Mutating a minibinder against bacterial 8-oxo-dGTP diphosphatase

The target is a bacterial 8-oxo-dGTP diphosphatase: MITVVAAIIRQDNTILLTRRKQGQWLAGYWEFPGSKLEDVETLQACLEREIHEELRLTVQAGDVVSTNIHTYDHATIRLVALETTIKEGSPVLTVHDDMAWVPVSRLLNYQLAPADIPVAQMLADR

The starting minibinder, our current lead: NILKAKKAEAKKELKRLIDAYNKYKAGKFKVIRLARRNADDPELQKYLAGIREGYDIILDYLIERIEEVLEEIKELEELIAQ

Folding the sequences together gives this model.
């Protein structure tokens, strides 16, 4: 089972979603930005490093706010979502092809990757 | 055949276990949020800590079972491919 760390990055009453680029699995699907956890890192360290690489943001990872397991065709993932605070910078796309600051009430209007849907549901229900 | 039938049953069990895990994990997070909103109530904190421990026992069991079933599916796939 693969662990994926995802960032819940807030700006005012909106949350950052990013869209997977063409040529990737689930191209065109929206997701909370994140990455596969590597063996030598904590959840927070992994998230902070990956957000800097993918979005050029300096962030501070906070508490885990959601965990769910999802099975895709040939992989089962555990998606761990962390509250995330921007310390410095504005998002710059390096690996995604789009981004949006989305009001919490509208997260489910986006075509989210299947594993991200329960995270969006939890956020919308709060 | 028997191997394909065993794989299908394991996949059904996997789905059931994952659904249970996600349900119980969501429940645990609701308890965590309630505890955070009531940080100044020590009797409630003690009660909610007990509830979270109960969730952890169930969730640890479910993770163990999920990993076992994932390994079983992998082994069956290897046998079917022979």
């Amino acid at each position: 089972m693969i662990t994926v760390v995802a960032a819940i990055i807030r700006q005012d009453n909106t949350i950052l979603l990013t869209r997977r680029k063409q040529g990737q699995w689930l191209a065109g699907y929206w997701e909370f930005p994140g990455s596969k956890l590597e063996d030598v890192e904590t959840l927070q360290a992994c998230l902070e490093r990956e957000i800097h690489e993918e979005l050029r943001l300096t962030v501070q990872a906070g508490d885990v706010v959601s965990t769910n397991i999802h099975t895709y065709d040939h992989a089962t993932i555990r998606l761990v979502a962390l509250e995330t605070t921007i310390k410095e910078g504005s998002p710059v796309l390096t690996v995604h092809d789009d981004m949006a600051w989305v009001p919490v009430s509208r997260l489910l209007n986006y075509q989210l990757a299947p594993a991200d849907i329960p995270v969006a549901q939890m956020l919308a229900d709060r | 055949n028997i191997l394909k039938a065993k794989k299908a049953e394991a996949k059904k069990e996997l789905k059931r276990l994952i659904d249970a895990y996600n349900k119980y994990k969501a429940g645990k997070f609701k308890v965590i949020r309630l505890a955070r909103r009531n940080a100044d109530d020590p009797e409630l904190q003690k009660y909610l800590a007990g509830i979270r421990e109960g969730y952890d026992i169930i969730l640890d069991y479910l993770i163990e079972r999920i990993e076992e079933v994932l390994e079983e599916i992998k082994e069956l796939e290897e046998l079917i491919a022979q």

Every structure and binding outcome here comes from computation rather than experiment.

The first candidate carries I66M and L70F in the binder's second helix. I66 grazes target M1 and I69, while L70 rests on target T76. What is the impact on binding strength?

Result: Predicted strength drops sharply, and the binder cannot be placed confidently. The longer methionine or bulkier ring may fit poorly here.

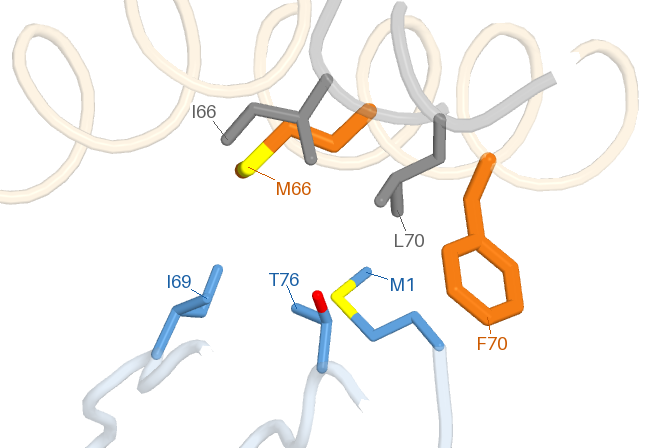
L70F and I66M near target M1, I69 and T76, with old side chains gray, new ones orange and target residues blue. The close-ups each come from a single predicted structure, whose polar contacts are dashed; a bond that most other predictions lack is treated as absent in the text.

Binder R36, in the first helix, forms a salt bridge with target D63, and binder E67, in the second, lies against target M1. Would R36K with E67D keep, gain or lose binding?

Result: It is likely to lose some. K36 keeps the bridge, but D67 only brushes M1, perhaps because aspartate has a shorter reach.

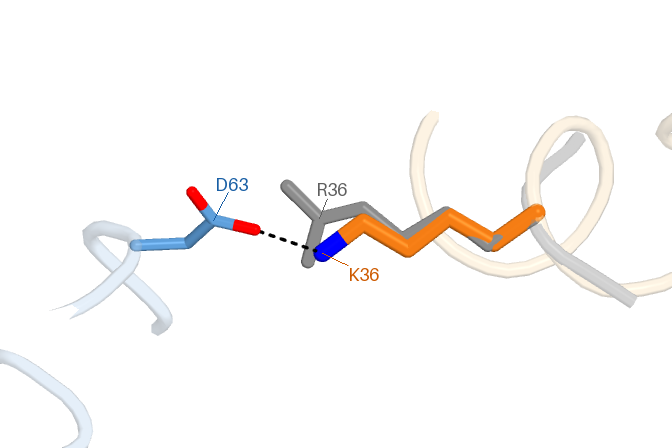
R36K beside target D63.

Binder Y21 sits against target T67 and I69, while binder I63 skims target M1, I69 and R78. Do Y21F and I63L improve, impair or maintain binding?

Result: They likely impair it. Both new residues keep the same neighbors, so the contacts do not explain the loss.

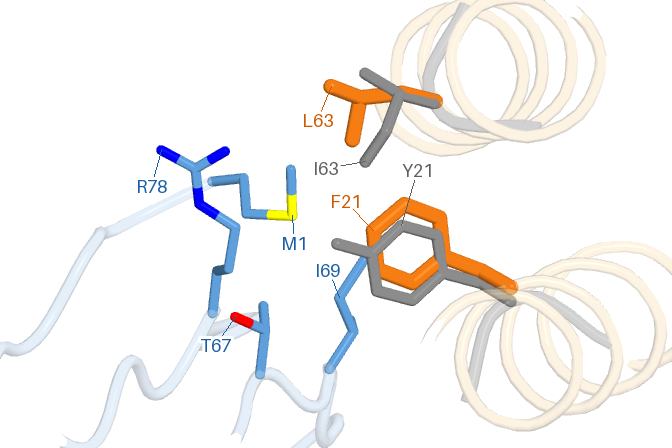
Y21F and I63L with target M1, T67, I69 and R78.

Binder K25 leans on target T67, and binder L70 on target T76. How would binding shift with K25L and L70M?

Result: It would likely weaken greatly, and no reliable pose emerges. Both replacements are hydrophobic, which suggests that greasiness alone is not enough at these threonines.

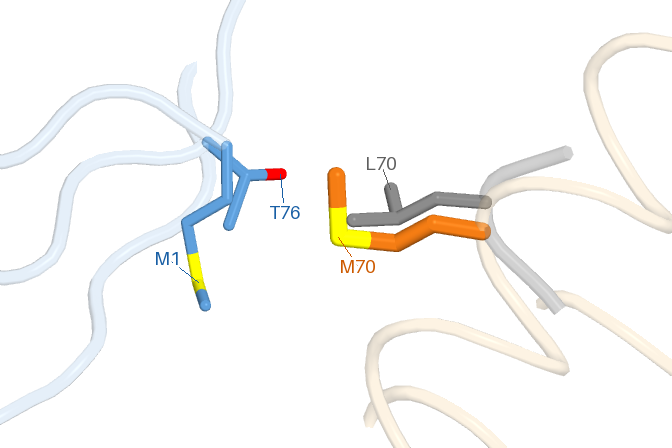
L70M near target M1 and T76.

Next, I18T alters the binder's contact with target I69, and K25L its contact with target T67. How does affinity change?

Result: It probably falls steeply, with the binder's position left uncertain. Small, polar threonine may cover I69 poorly, though K25L could also be responsible.

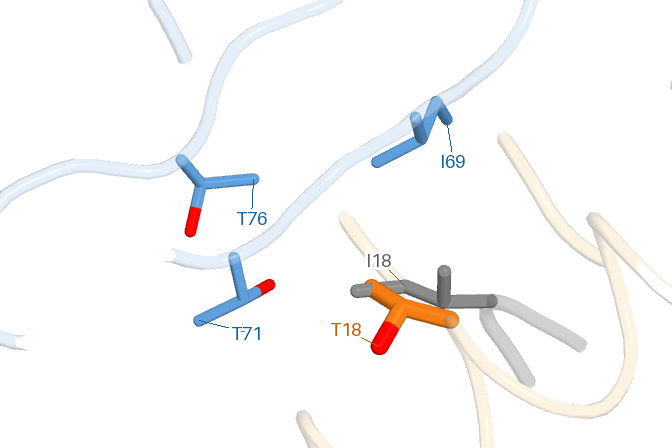
I18T with target I69, T71 and T76.

Binder N22 nestles against target N68 and hydrogen bonds to the backbone of target I69. Binder I66 lightly touches target M1 and I69. What do N22S and I66G do to binding strength?

Result: Predicted strength decreases greatly, with no dependable pose. Serine may be too short for the hydrogen bond, and glycine tends to destabilize helices.

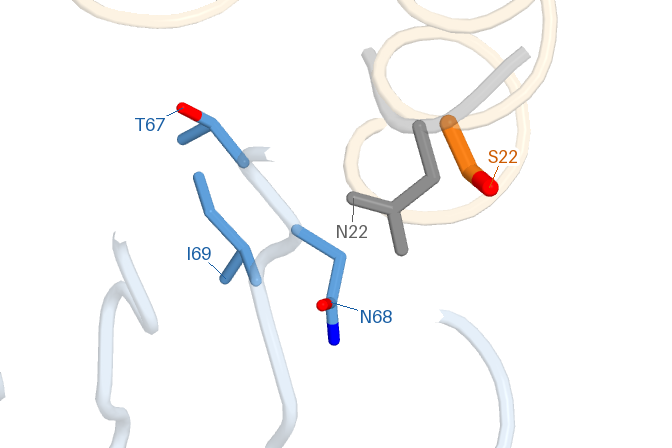
N22S laid onto the current lead's pose, with target T67, N68 and I69.

Y21A removes the binder ring lying on target T67 and I69, while R33W replaces an arginine that meets target R126. Should this candidate keep, gain or lose binding?

Result: It is likely to lose a great deal, and no convincing complex forms in the prediction. Alanine plausibly leaves a gap where the ring was, although tryptophan's bulk may contribute.

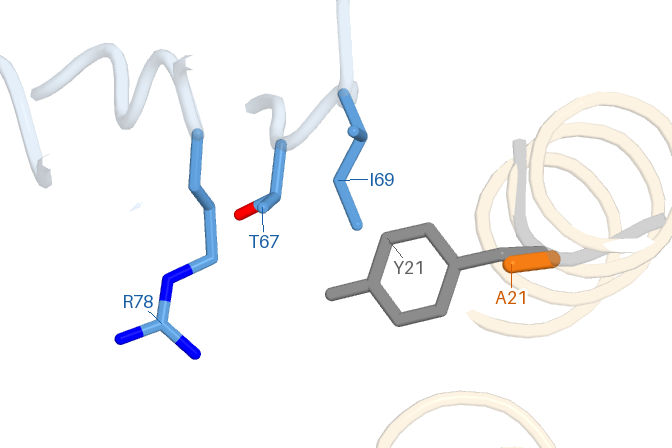
Y21A overlaid on the current lead's pose, with target T67, I69 and R78.

Binder F29 spans target V64, V65, S66 and T67, and binder L70 meets target T76. Do F29Y and L70Q improve, impair or maintain binding?

Result: They likely impair it severely, leaving no trustworthy pose. Both add polar groups, which may be costly to bury without hydrogen bond partners.

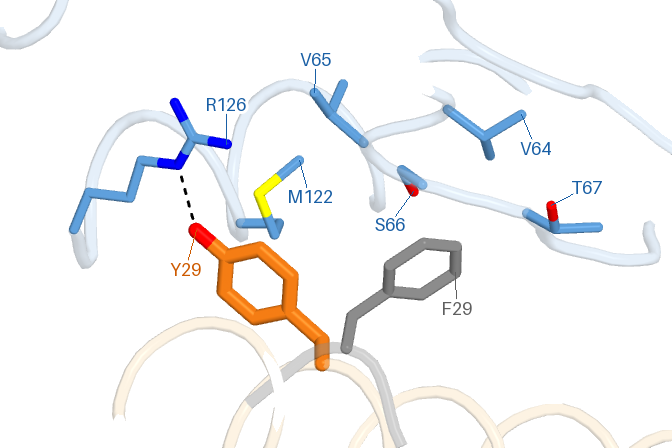
F29Y among target V64, V65, S66, T67, M122 and R126.

Binder I18 and Y21 both cover target I69, and Y21 also reaches target T67. How would binding shift with I18E and Y21N?

Result: It would probably become far weaker, and the binder has no clear placement. A charge and a small amide presumably make poor partners for hydrophobic I69.

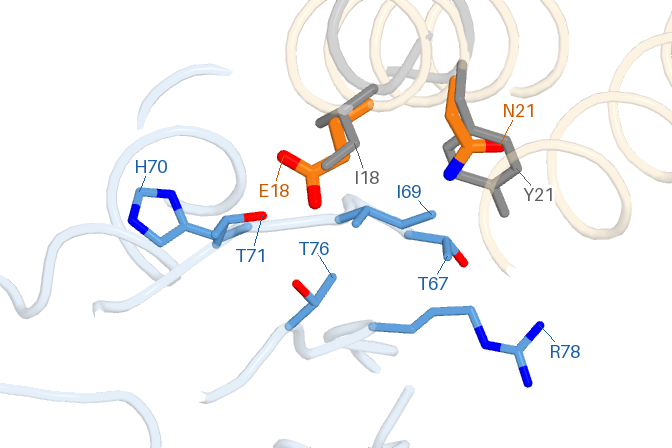
I18E and Y21N laid onto the current lead's pose, near target T67, I69, H70 and T71.

Another candidate pairs I66M with L70M, changing the binder's light touch on target M1 and I69 and its packing against target T76. How does this change affinity?

Result: It probably lowers it sharply, and the pose is unreliable. Flexible methionines may not reproduce the shape of the branched originals.

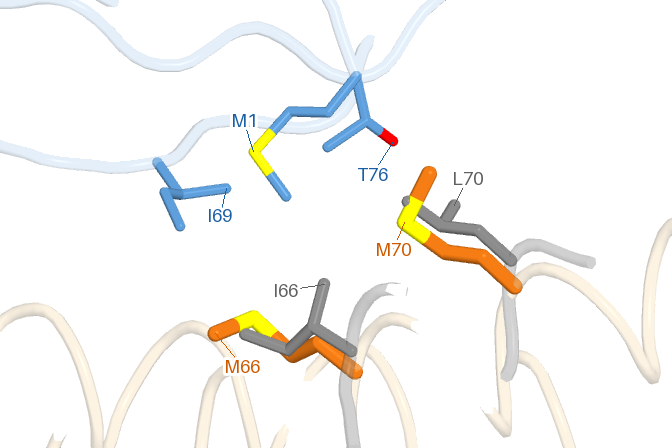
L70M and I66M with target M1, I69 and T76.

N22L replaces the binder amide bonded to the backbone of target I69, and F29M replaces the ring lying along target V64 to T67. What is the impact on binding strength?

Result: A large decrease is predicted, without a credible pose. Leucine's side chain cannot hydrogen bond and methionine lacks a flat face, so either could be the cause.

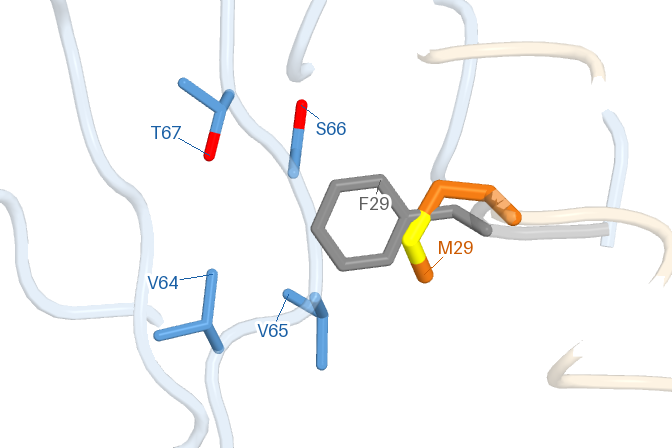
F29M overlaid on the current lead's pose, with target V64, V65, S66 and T67.

Binder K25 contacts target T67, and binder I66 just reaches target M1 and I69. Is K25L with I66A expected to keep, gain or lose binding?

Result: It is likely to lose heavily, with no settled placement. K25L has now fared badly with different partners, which casts suspicion on leucine here without isolating it.

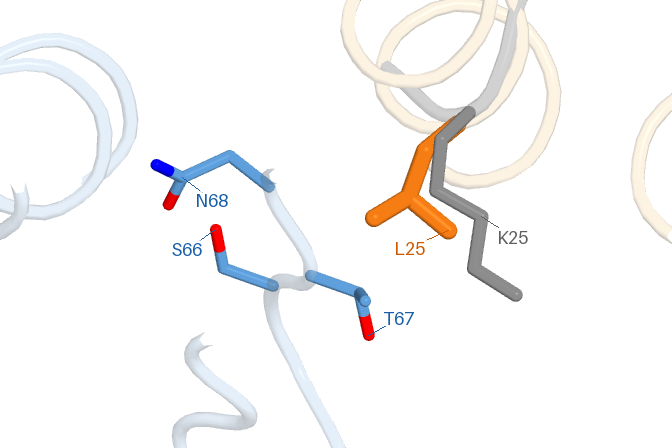
K25L laid onto the current lead's pose, beside target S66, T67 and N68.

Binder N22 engages target N68 and the I69 backbone, while binder K25, a helical turn away, meets target T67. Do N22M and K25N improve, impair or maintain binding?

Result: They likely impair it greatly. M22 still rests on N68 but loses the hydrogen bond. N25 bonds to the T67 backbone and binder I63 settles against target M1, yet these gains apparently do not compensate.

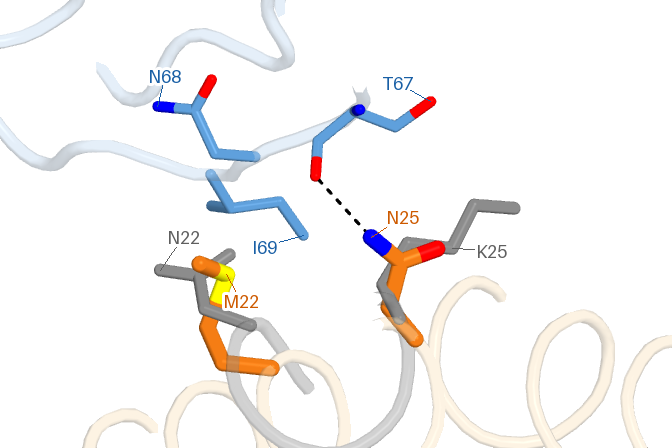
N22M and K25N with target T67, N68 and I69.

N22Y puts a ring where the binder hydrogen bonds to target I69, and F29N puts an amide where it covers target V64 to T67. How would binding shift?

Result: It would likely weaken drastically, and the binder cannot be positioned with confidence. Each site seems to receive the chemistry that suits the other.

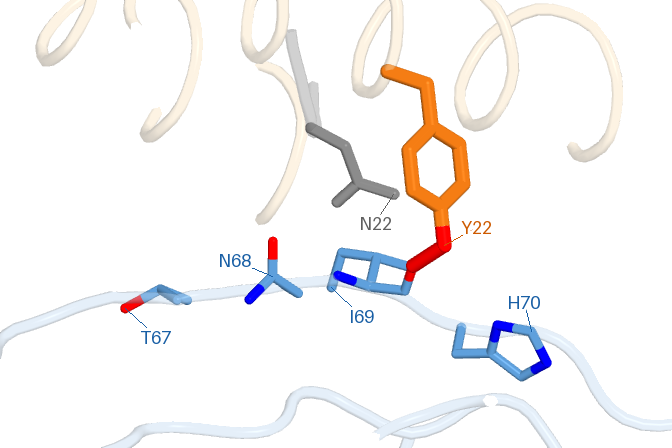
N22Y near target T67, N68, I69 and H70.

Binder K7 and K15, in the first helix, make no lasting contact with the target. How do K7R and K15Q change affinity?

Result: They probably raise it, and this candidate becomes the current lead. Neither R7 nor Q15 steadily touches the target, so contacts offer no explanation.

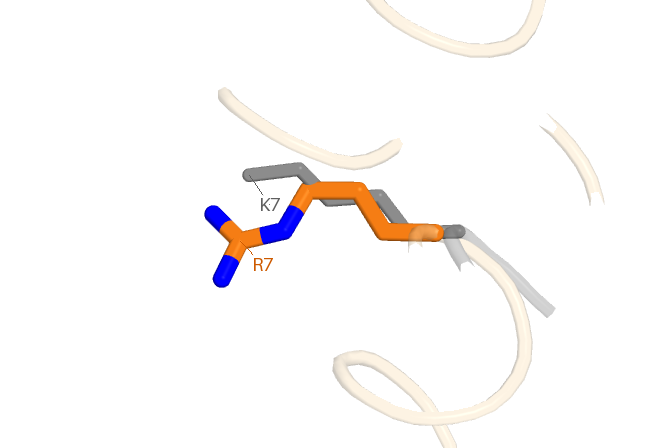
K7R, with no target residue close enough to draw.

In the new lead, L14 grazes target T71 and T76, and R36 pairs with target D63. What do L14M and R36D do to binding strength?

Result: Predicted strength decreases. M14 keeps the same faint contacts, while D36 loses the salt bridge. Placing a negative charge near D63 may be unfavorable.

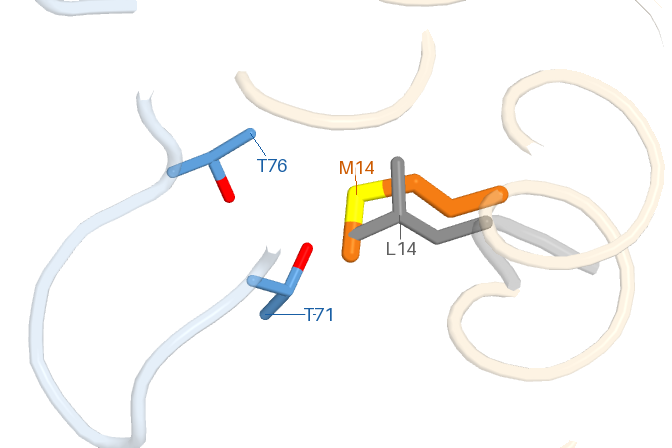
L14M beside target T71 and T76.

K25R keeps the binder's positive charge against target T67, and I66V trims a side chain that brushes target M1 and I69. Will the pair keep, gain or lose binding?

Result: It is likely to lose a great deal, with no reliable pose. Arginine's larger head may crowd the interface, though valine's share is unknown.

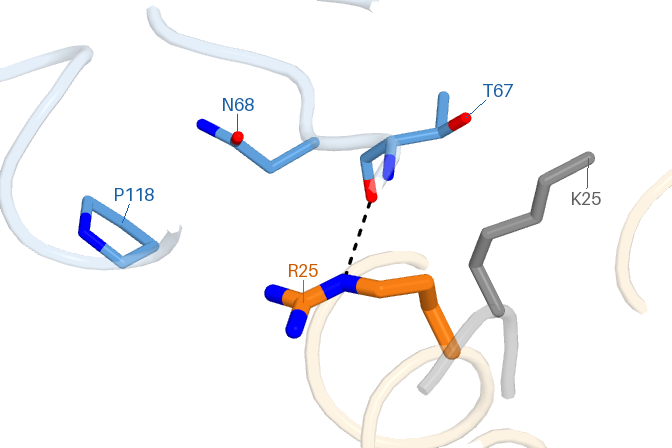
K25R with target T67, N68 and P118.

Binder K25 still lies on target T67, and binder R36 still bridges to target D63. Do K25A and R36N improve, impair or maintain binding?

Result: They likely improve it greatly, and both join the current lead. A25 scarcely reaches T67, and N36 has no steady target partner. However, binder Y21 gains a hydrogen bond to T67 and contact with target N68, while binder I63 now presses on target M1. A smaller residue at 25 may let the helices seat more closely, but neither mutation is tested alone.

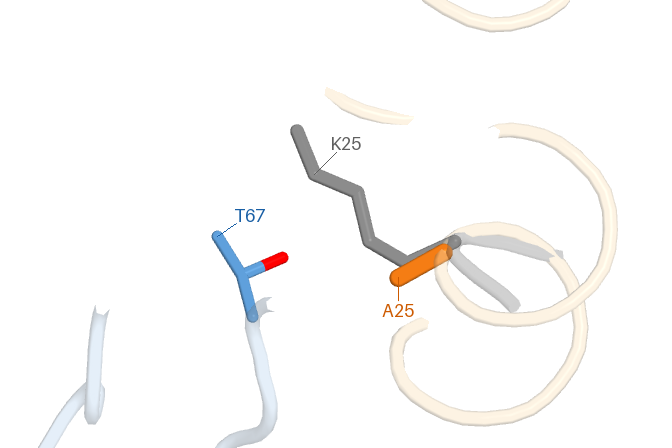
K25A beside target T67.

Binder Y21 now hydrogen bonds to target T67 and lies across T67, N68 and I69, while binder L70 touches target M1 and T76. How would binding shift with Y21F and L70R?

Result: It would likely weaken. F21 keeps its packing against T67 and I69 but loses the hydrogen bond and the N68 contact, whereas R70 retains both neighbors. The missing hydroxyl is a plausible cause, although the added charge may matter too.

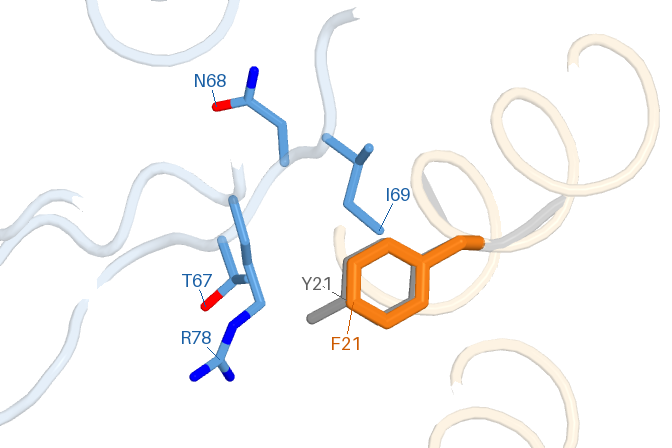
Y21F with target T67, N68, I69 and R78.

The best design overall carries K7R, K15Q, K25A and R36N. It has a confidently modelled interface and is predicted to bind far better than the start.

Its sequence: NILKAKRAEAKKELQRLIDAYNKYAAGKFKVIRLANRNADDPELQKYLAGIREGYDIILDYLIERIEEVLEEIKELEELIAQ

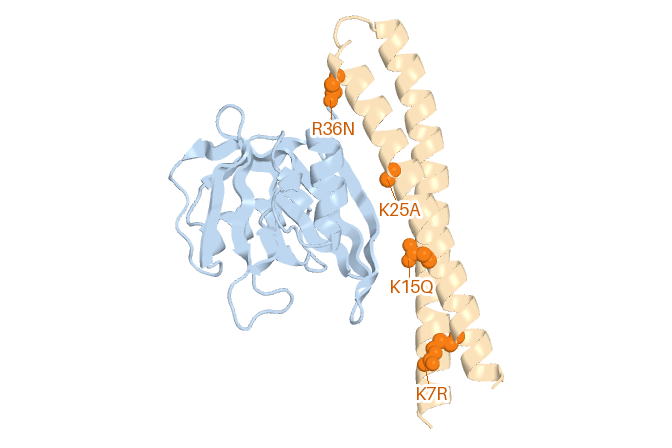
The final complex, with the target pale blue, the binder pale orange and side chains that differ from the start as orange spheres.

So what does this target want? The predictions favor a helix laid along the target's V64 to I69 stretch, most of which is strand. On the binder, that means hydrophobic I18 against target I69, tyrosine at 21 to pack and hydrogen bond at target T67, asparagine at 22 to reach the I69 backbone, and phenylalanine at 29 across target V64 to T67. Binder R33 also meets target R126, despite their like charges.

On the binder's second helix, the favored design gathers branched hydrophobic I63, I66 and L70 around target M1, with L70 also covering target T76. Binder E67 has the length to hydrogen bond to the M1 backbone.

The predictions also favor small alanine at binder position 25 together with neutral asparagine at 36, so the salt bridge to target D63 appears dispensable. They discourage leucine or arginine at 25, an acid at 36, polar replacements at 18 and 29, and giving up the Y21 ring or the N22 hydrogen bond. Because the mutations all come in pairs, each of these single-position preferences remains an inference.